# Substitutions in a nanobody against an Hsp90 activator homologue

The target is the Activator of Hsp90 ATPase homologue 1/2-like C-terminal domain-containing protein from Bacillales.

Target sequence: MSDQSFVYVTYIATSPEKLWEALTSPEFTQKYFFGTKVQSDWQEGSEVKYFRGNGELDVFGEVLKSKPHEILTFTWNHVDDSEREKPTVVTFELKQFNETVKLTLLHENLKEDDFFERDDTFMGLNNGWPAIISNLKSLMETGETLTPMDI

Starting nanobody, numbered sequentially: QVQLQESGGGLVQAGGSLRLSCAVSGSTQLIESLDWYRQAPGKQRELVASLTRSGITDYADSVKGRFTITRDNAKNTVYLQMNSLKPEDTAVYYCHAAVPRRPLSTKLDDYWGQGTQVTVSS

Co-folded model of the target and the binder:
Amino acid sequence: MSDQSFVYVTYIATSPEKLWEALTSPEFTQKYFFGTKVQSDWQEGSEVKYFRGNGELDVFGEVLKSKPHEILTFTWNHVDDSEREKPTVVTFELKQFNETVKLTLLHENLKEDDFFERDDTFMGLNNGWPAIISNLKSLMETGETLTPMDI
Amino acid sequence: QVQLQESGGGLVQAGGSLRLSCAVSGSTQLIESLDWYRQAPGKQRELVASLTRSGITDYADSVKGRFTITRDNAKNTVYLQMNSLKPEDTAVYYCHAAVPRRPLSTKLDDYWGQGTQVTVSS
């Protein structure tokens, strides 16, 4: 099996409870995730849906693991990627270190085509996830997203 | 989802200048690049200038040093300043937007304006 994965790790000055809310609530995702709103009750077996700012469904999946404020794992299917053999899998892991949270993003079952070879863009999982997570960090720590992501 | 409207074309003498404008509307949040292309009669459409979301510009060799692409985010407008115009710059100029199909996508959709004629007389 030659599936690829992507890992991004950062530390955010927040609580696990606040970070969990930001990962799971549309009011937060729309600010840091390119205007995208998430919808799920976040229980194991439940559906997960991400809607673009115009209301169109973008990503759908199923919650595989949900331990509030600690770990969230769910499948990730783009609506335009119906030919993919198996869904990709996103895991957010939160670990508290005093007044900060170590956030680990793991995205599994990826293919070479999910990565973009240029680095001057937000395209591809390798450029997009760092931009999204950096935006999330800024929002949590300052109340504002990063300026380049407002375009 | 994205609408593009060019203006500013016209007839100009060789050596002159012209500024094209492109008003951008619709779902603009994911636009990866805003670009100018041109197409002379009987020729293929070619890239003239590109401006990425991150602010990086690129130009066709034939226009470097003469053309400048800029953006005004408050007006949702991209400009092409064309200086030292030559008869070979005569073409229909098209505004173009490259937009990812979805967040995190590696695939782009193309959106085009209707074009504006630029004619450079010798």

All structures here are computed models, and all binding outcomes are predictions drawn from them, not measurements.

## Candidate 1

Q: The starting nanobody is the first reference. What does L104R in CDR3 do?

A: It is predicted to be severely damaging. Binder Leu104 lies against target Leu125, Gly128, Trp129 and Ile132, with a backbone hydrogen bond to Gly124. The arginine variant cannot be placed reliably, but burying a charge in this hydrophobic pocket is probably costly.

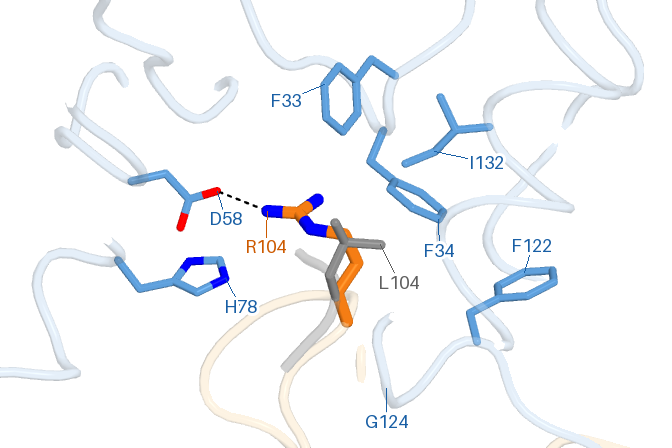
L104R, with the old side chain gray, the new one orange and target residues, including Phe33, Gly124 and Ile132, blue. Dashes in these pictures mark polar contacts in a single prediction; some don't hold up in repeat predictions, and the text doesn't count them.

## Candidate 2

Q: How does L104T fare at the same position?

A: It is predicted to be tolerated, without gain, so leucine stays. Threonine keeps the bond to target Gly124 and touches Leu125 and Gly128, but no longer reaches Trp129 or Ile132. A smaller uncharged residue seems sufficient, perhaps helped by a new salt bridge from binder Arg101 to target Asp80.

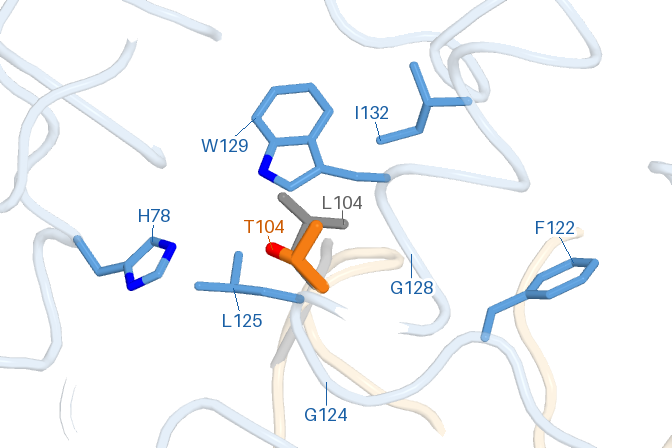
L104T beside target Leu125, Gly128, Trp129 and Ile132.

## Candidate 3

Q: What follows from R53W+S105L, in CDR2 and CDR3?

A: This candidate is expected to be a weaker binder and is dropped. In the reference, binder Arg53 rests on target Phe122 and Ile151 and hydrogen-bonds to the latter's backbone, while binder Ser105 pairs its backbone with target Gly124. Either hydrophobic replacement might crowd its site, but the new arrangement is too uncertain to tell.

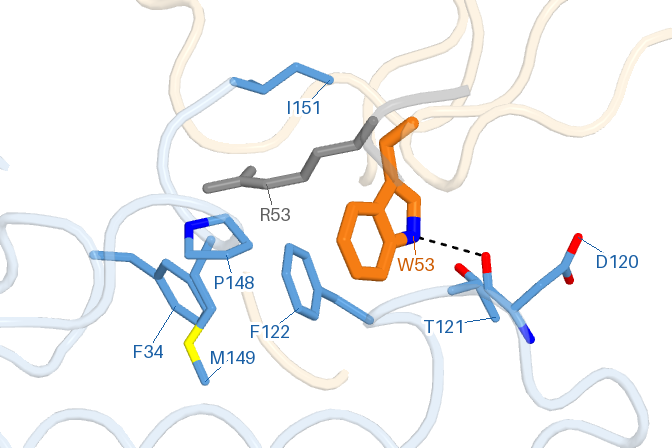
R53W near target Phe122, Met149 and Ile151.

## Candidate 4

Q: What is the effect of R102K in CDR3?

A: It is computed to be unfavorable, so the reference stands. Binder Arg102 both leans on and hydrogen-bonds to target His78. Lysine keeps the charge but lacks the flat guanidinium group, suggesting that charge alone is not what suits this site. Its own contacts cannot be modeled reliably.

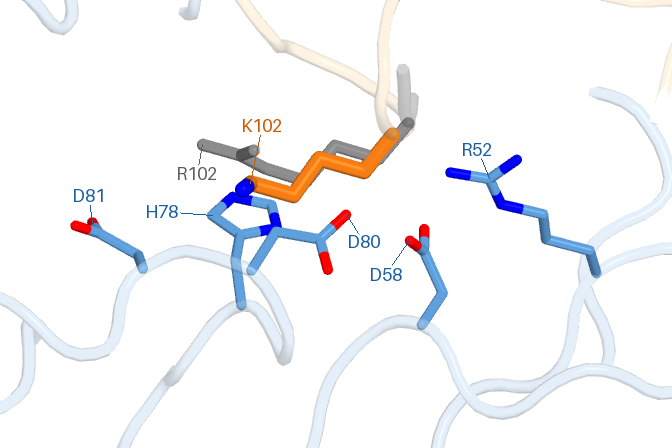
R102K near target Asp58, His78 and Asp80.

## Candidate 5

Q: How does S54H+S105M compare with the reference?

A: The pair is predicted to destabilize the complex, and both serines stay. Binder Ser54 and Ser105 hydrogen-bond to the target backbone at Asp120 and Gly124, respectively. Larger side chains may obstruct this close approach, though no dependable structure shows it and neither substitution is tested alone.

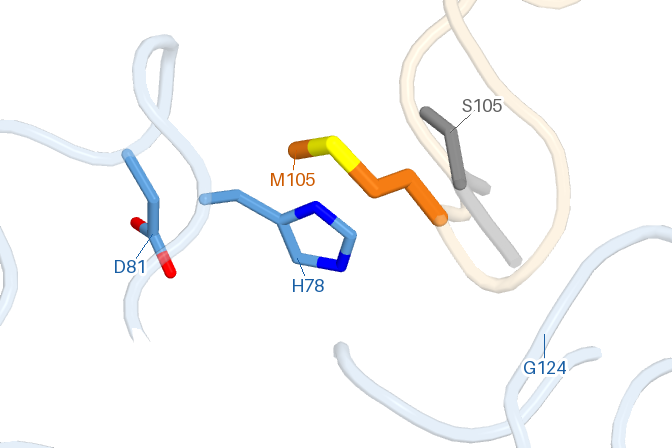
S105M near target His78, Asp81 and Gly124.

## Candidate 6

Q: What happens with S105G?

A: The change is computed to be neutral and is not kept. Glycine makes the same backbone hydrogen bond to target Gly124 as serine. Because that bond needs no side chain, the serine hydroxyl appears dispensable.

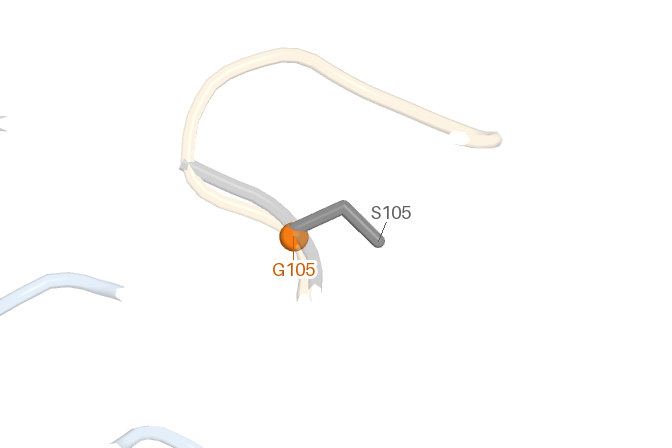
S105G, with no target residue near enough to draw.

## Candidate 7

Q: What does I56R+R102S, in CDR2 and CDR3, do?

A: It is predicted to be advantageous and becomes the reference. Where binder Ile56 merely touches target Asp120, arginine forms a salt bridge, despite the nearby positive charge of target Arg118. Binder Ser102 keeps a hydrogen bond to target His78 but gives up arginine's packing.

Elsewhere, binder Glu32 gains a salt bridge to target Arg118, while binder Ser54 loses its bond to target Asp120. Better charge pairing is a plausible reason for the gain, but neither substitution can be credited separately.

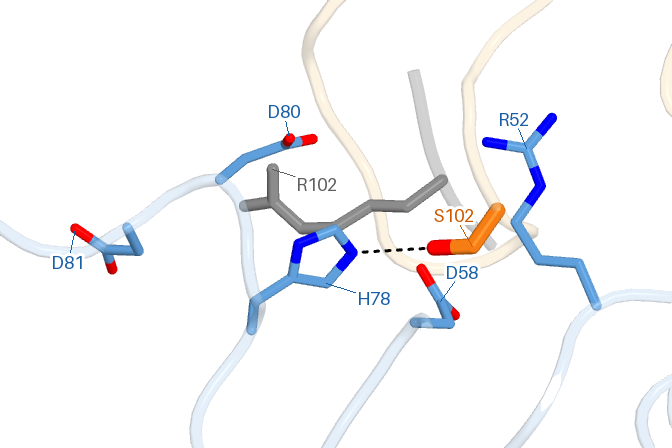
R102S near target Asp58, His78 and Asp80.

## Candidate 8

Q: With Arg56 and Ser102 now in the binder, how does T28L in CDR1 fare?

A: Predicted binding is about unchanged, and threonine stays. Both side chains only graze target Ile151, so the extra hydrophobic surface probably finds little to cover.

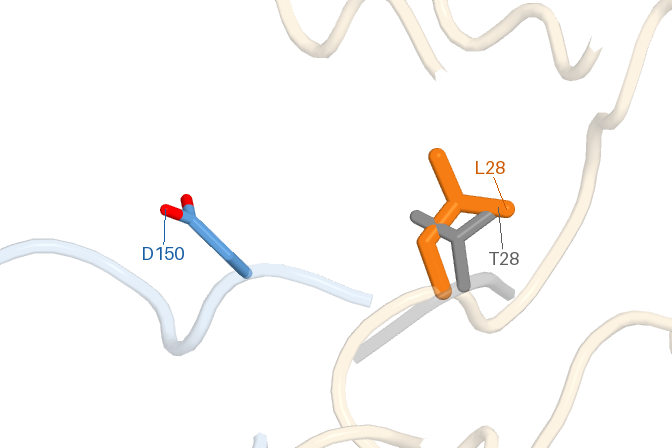
T28L near target Asp150.

## Candidate 9

Q: What about Q29F, one position along?

A: It is predicted to be tolerated, leaving the reference unchanged. Binder Gln29 lies against target Phe34 and hydrogen-bonds to the backbone of Gly35. Phenylalanine keeps only the Phe34 contact, where aromatic packing may offset the lost bond.

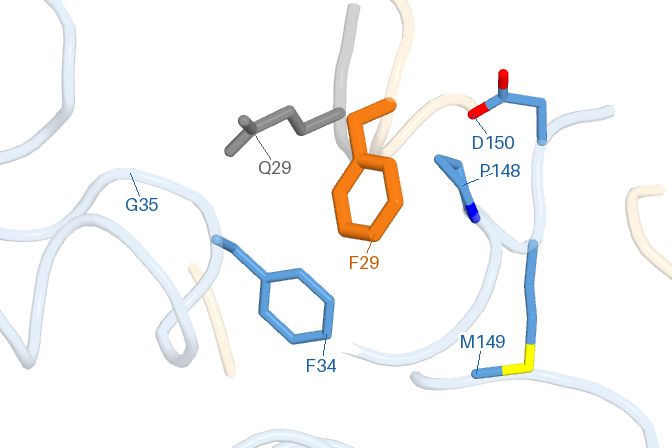
Q29F beside target Phe34 and Gly35.

## Candidate 10

Q: How does E32L in CDR1 affect the complex?

A: A weaker binder is expected, so glutamate stays. Binder Glu32 forms a salt bridge with target Arg118, hydrogen-bonds to Thr121 and touches Met123. Leucine sits against Thr121 and Met123 but makes neither polar interaction, and packing alone apparently does not replace them.

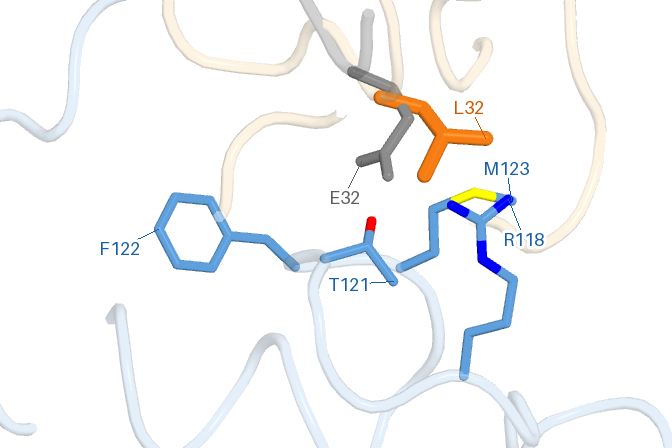
E32L among target Arg118, Thr121 and Met123.

## Candidate 11

Q: What comes of R101N+L104Y in CDR3?

A: The combination is computed to be unfavorable and is discarded. Binder Asn101 trades arginine's salt bridge with target Asp80 for a hydrogen bond. Binder Tyr104 still touches target Trp76 and Leu125, adds Phe33 and His78, and hydrogen-bonds to Asp58, but loses Gly128, Trp129 and Ile132. The cost could lie in the missing charge pair, the altered pocket fit or both.

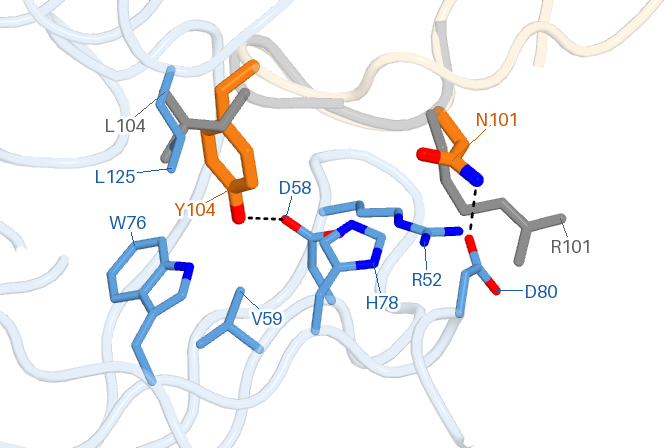
R101N+L104Y near target Asp58, Trp76, Asp80 and Leu125.

## Candidate 12

Q: How does R53D+P103T compare?

A: It is expected to bind about as well as the reference and is not adopted. Binder Asp53 still touches target Phe122, and replaces arginine's bond to the Met149 backbone with bonds to Thr121 and the Phe122 backbone. Binder Thr103 exchanges proline's packing against target Phe33 and Phe34 for hydrogen bonds to Asp58 and His78. These gains and losses may roughly cancel.

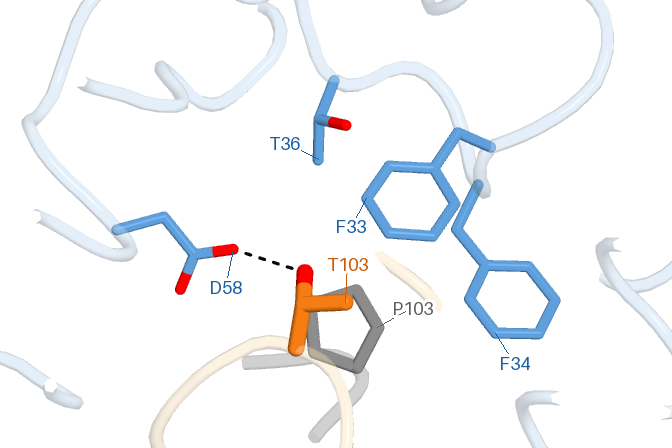
P103T near target Phe33, Phe34 and Asp58, with the old binder overlaid on the new pose.

## Candidate 13

Q: What does P100L in CDR3 do?

A: It is predicted to stabilize the complex and joins the reference. Binder Pro100 touches target Met123, whereas leucine also reaches Phe122. Binder Glu32 gains a hydrogen bond to the target's Phe122 backbone but loses its salt bridge to Arg118. Fuller coverage of this hydrophobic patch probably helps, as may releasing proline's constraint on the loop.

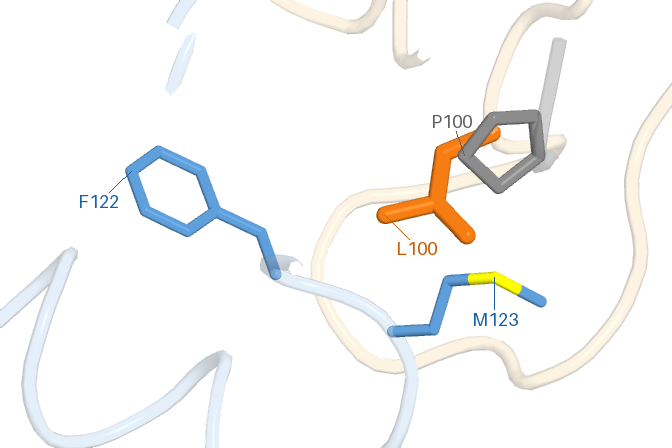
P100L beside target Phe122 and Met123.

## Candidate 14

Q: What is the result of L100F+L104E?

A: A much weaker binder is expected, so both leucines stay. Binder Leu100 covers target Phe122 and Met123, while binder Leu104 occupies the pocket around target Trp129. No trustworthy arrangement emerges for the variant. Burying glutamate is a likely cost, echoing L104R, but phenylalanine's bulk may contribute.

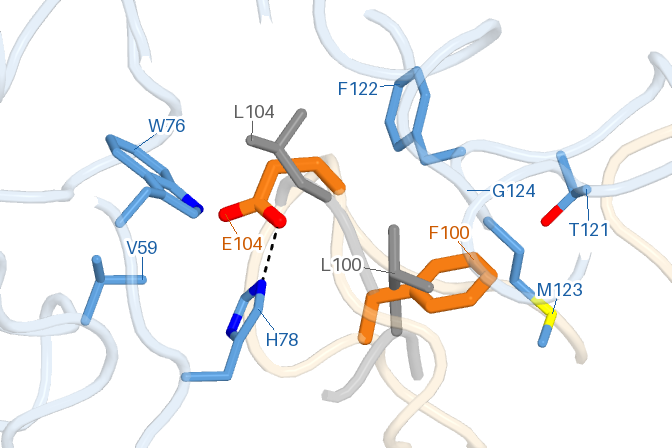
L100F+L104E near target Trp76, Phe122 and Met123.

## Candidate 15

Q: How does R53D fare by itself?

A: It is computed to be strongly unfavorable, and arginine stays. Both residues touch target Phe122. Binder Glu32 loses its bond to that residue's backbone and binder Gln29 regains one to target Gly35, but these shifts do not explain so large a drop. Candidate 12 carries Asp53 alongside Thr103 and Pro100, so its effect seems to depend on the rest of the binder.

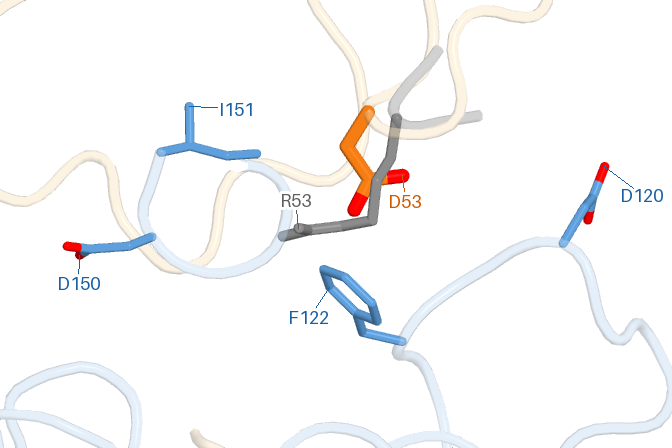
R53D near target Asp120, Phe122 and Asp150.

## The final design and what the predictions favor

The best design is candidate 13, carrying I56R+P100L+R102S. It is expected to be a much stronger binder than the start, although its modeled interface is only moderately certain.

Final sequence: QVQLQESGGGLVQAGGSLRLSCAVSGSTQLIESLDWYRQAPGKQRELVASLTRSGRTDYADSVKGRFTITRDNAKNTVYLQMNSLKPEDTAVYYCHAAVLRSPLSTKLDDYWGQGTQVTVSS

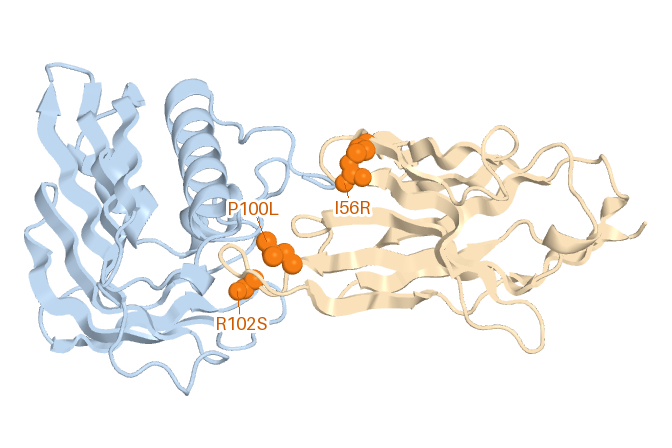
The final complex, with the target pale blue, the binder pale orange and the I56R+P100L+R102S side chains as orange spheres.

The predictions favor hydrophobic anchors in CDR3. Binder Leu104 fills the pocket of target Trp76, Leu125, Gly128, Trp129 and Ile132, where threonine is also tolerated. Binder Leu100 covers target Phe122 and Met123, and binder Pro103 rests on target Phe33 and Phe34. Serine or glycine suits binder position 105, whose backbone meets target Gly124.

Around these anchors, they favor matched polar partners: binder Arg56 with target Asp120, Arg101 with target Asp80, Ser102 with target Asp58 and His78, and Glu32 with target Thr121. The gain from Arg56 and Ser102 is supported only as a pair.

They argue against a charge at binder position 104, leucine at 32, lysine at 102 and, in the final design, aspartate in place of Arg53. Bulky residues at 105 also look unfavorable, though that evidence comes only from double substitutions.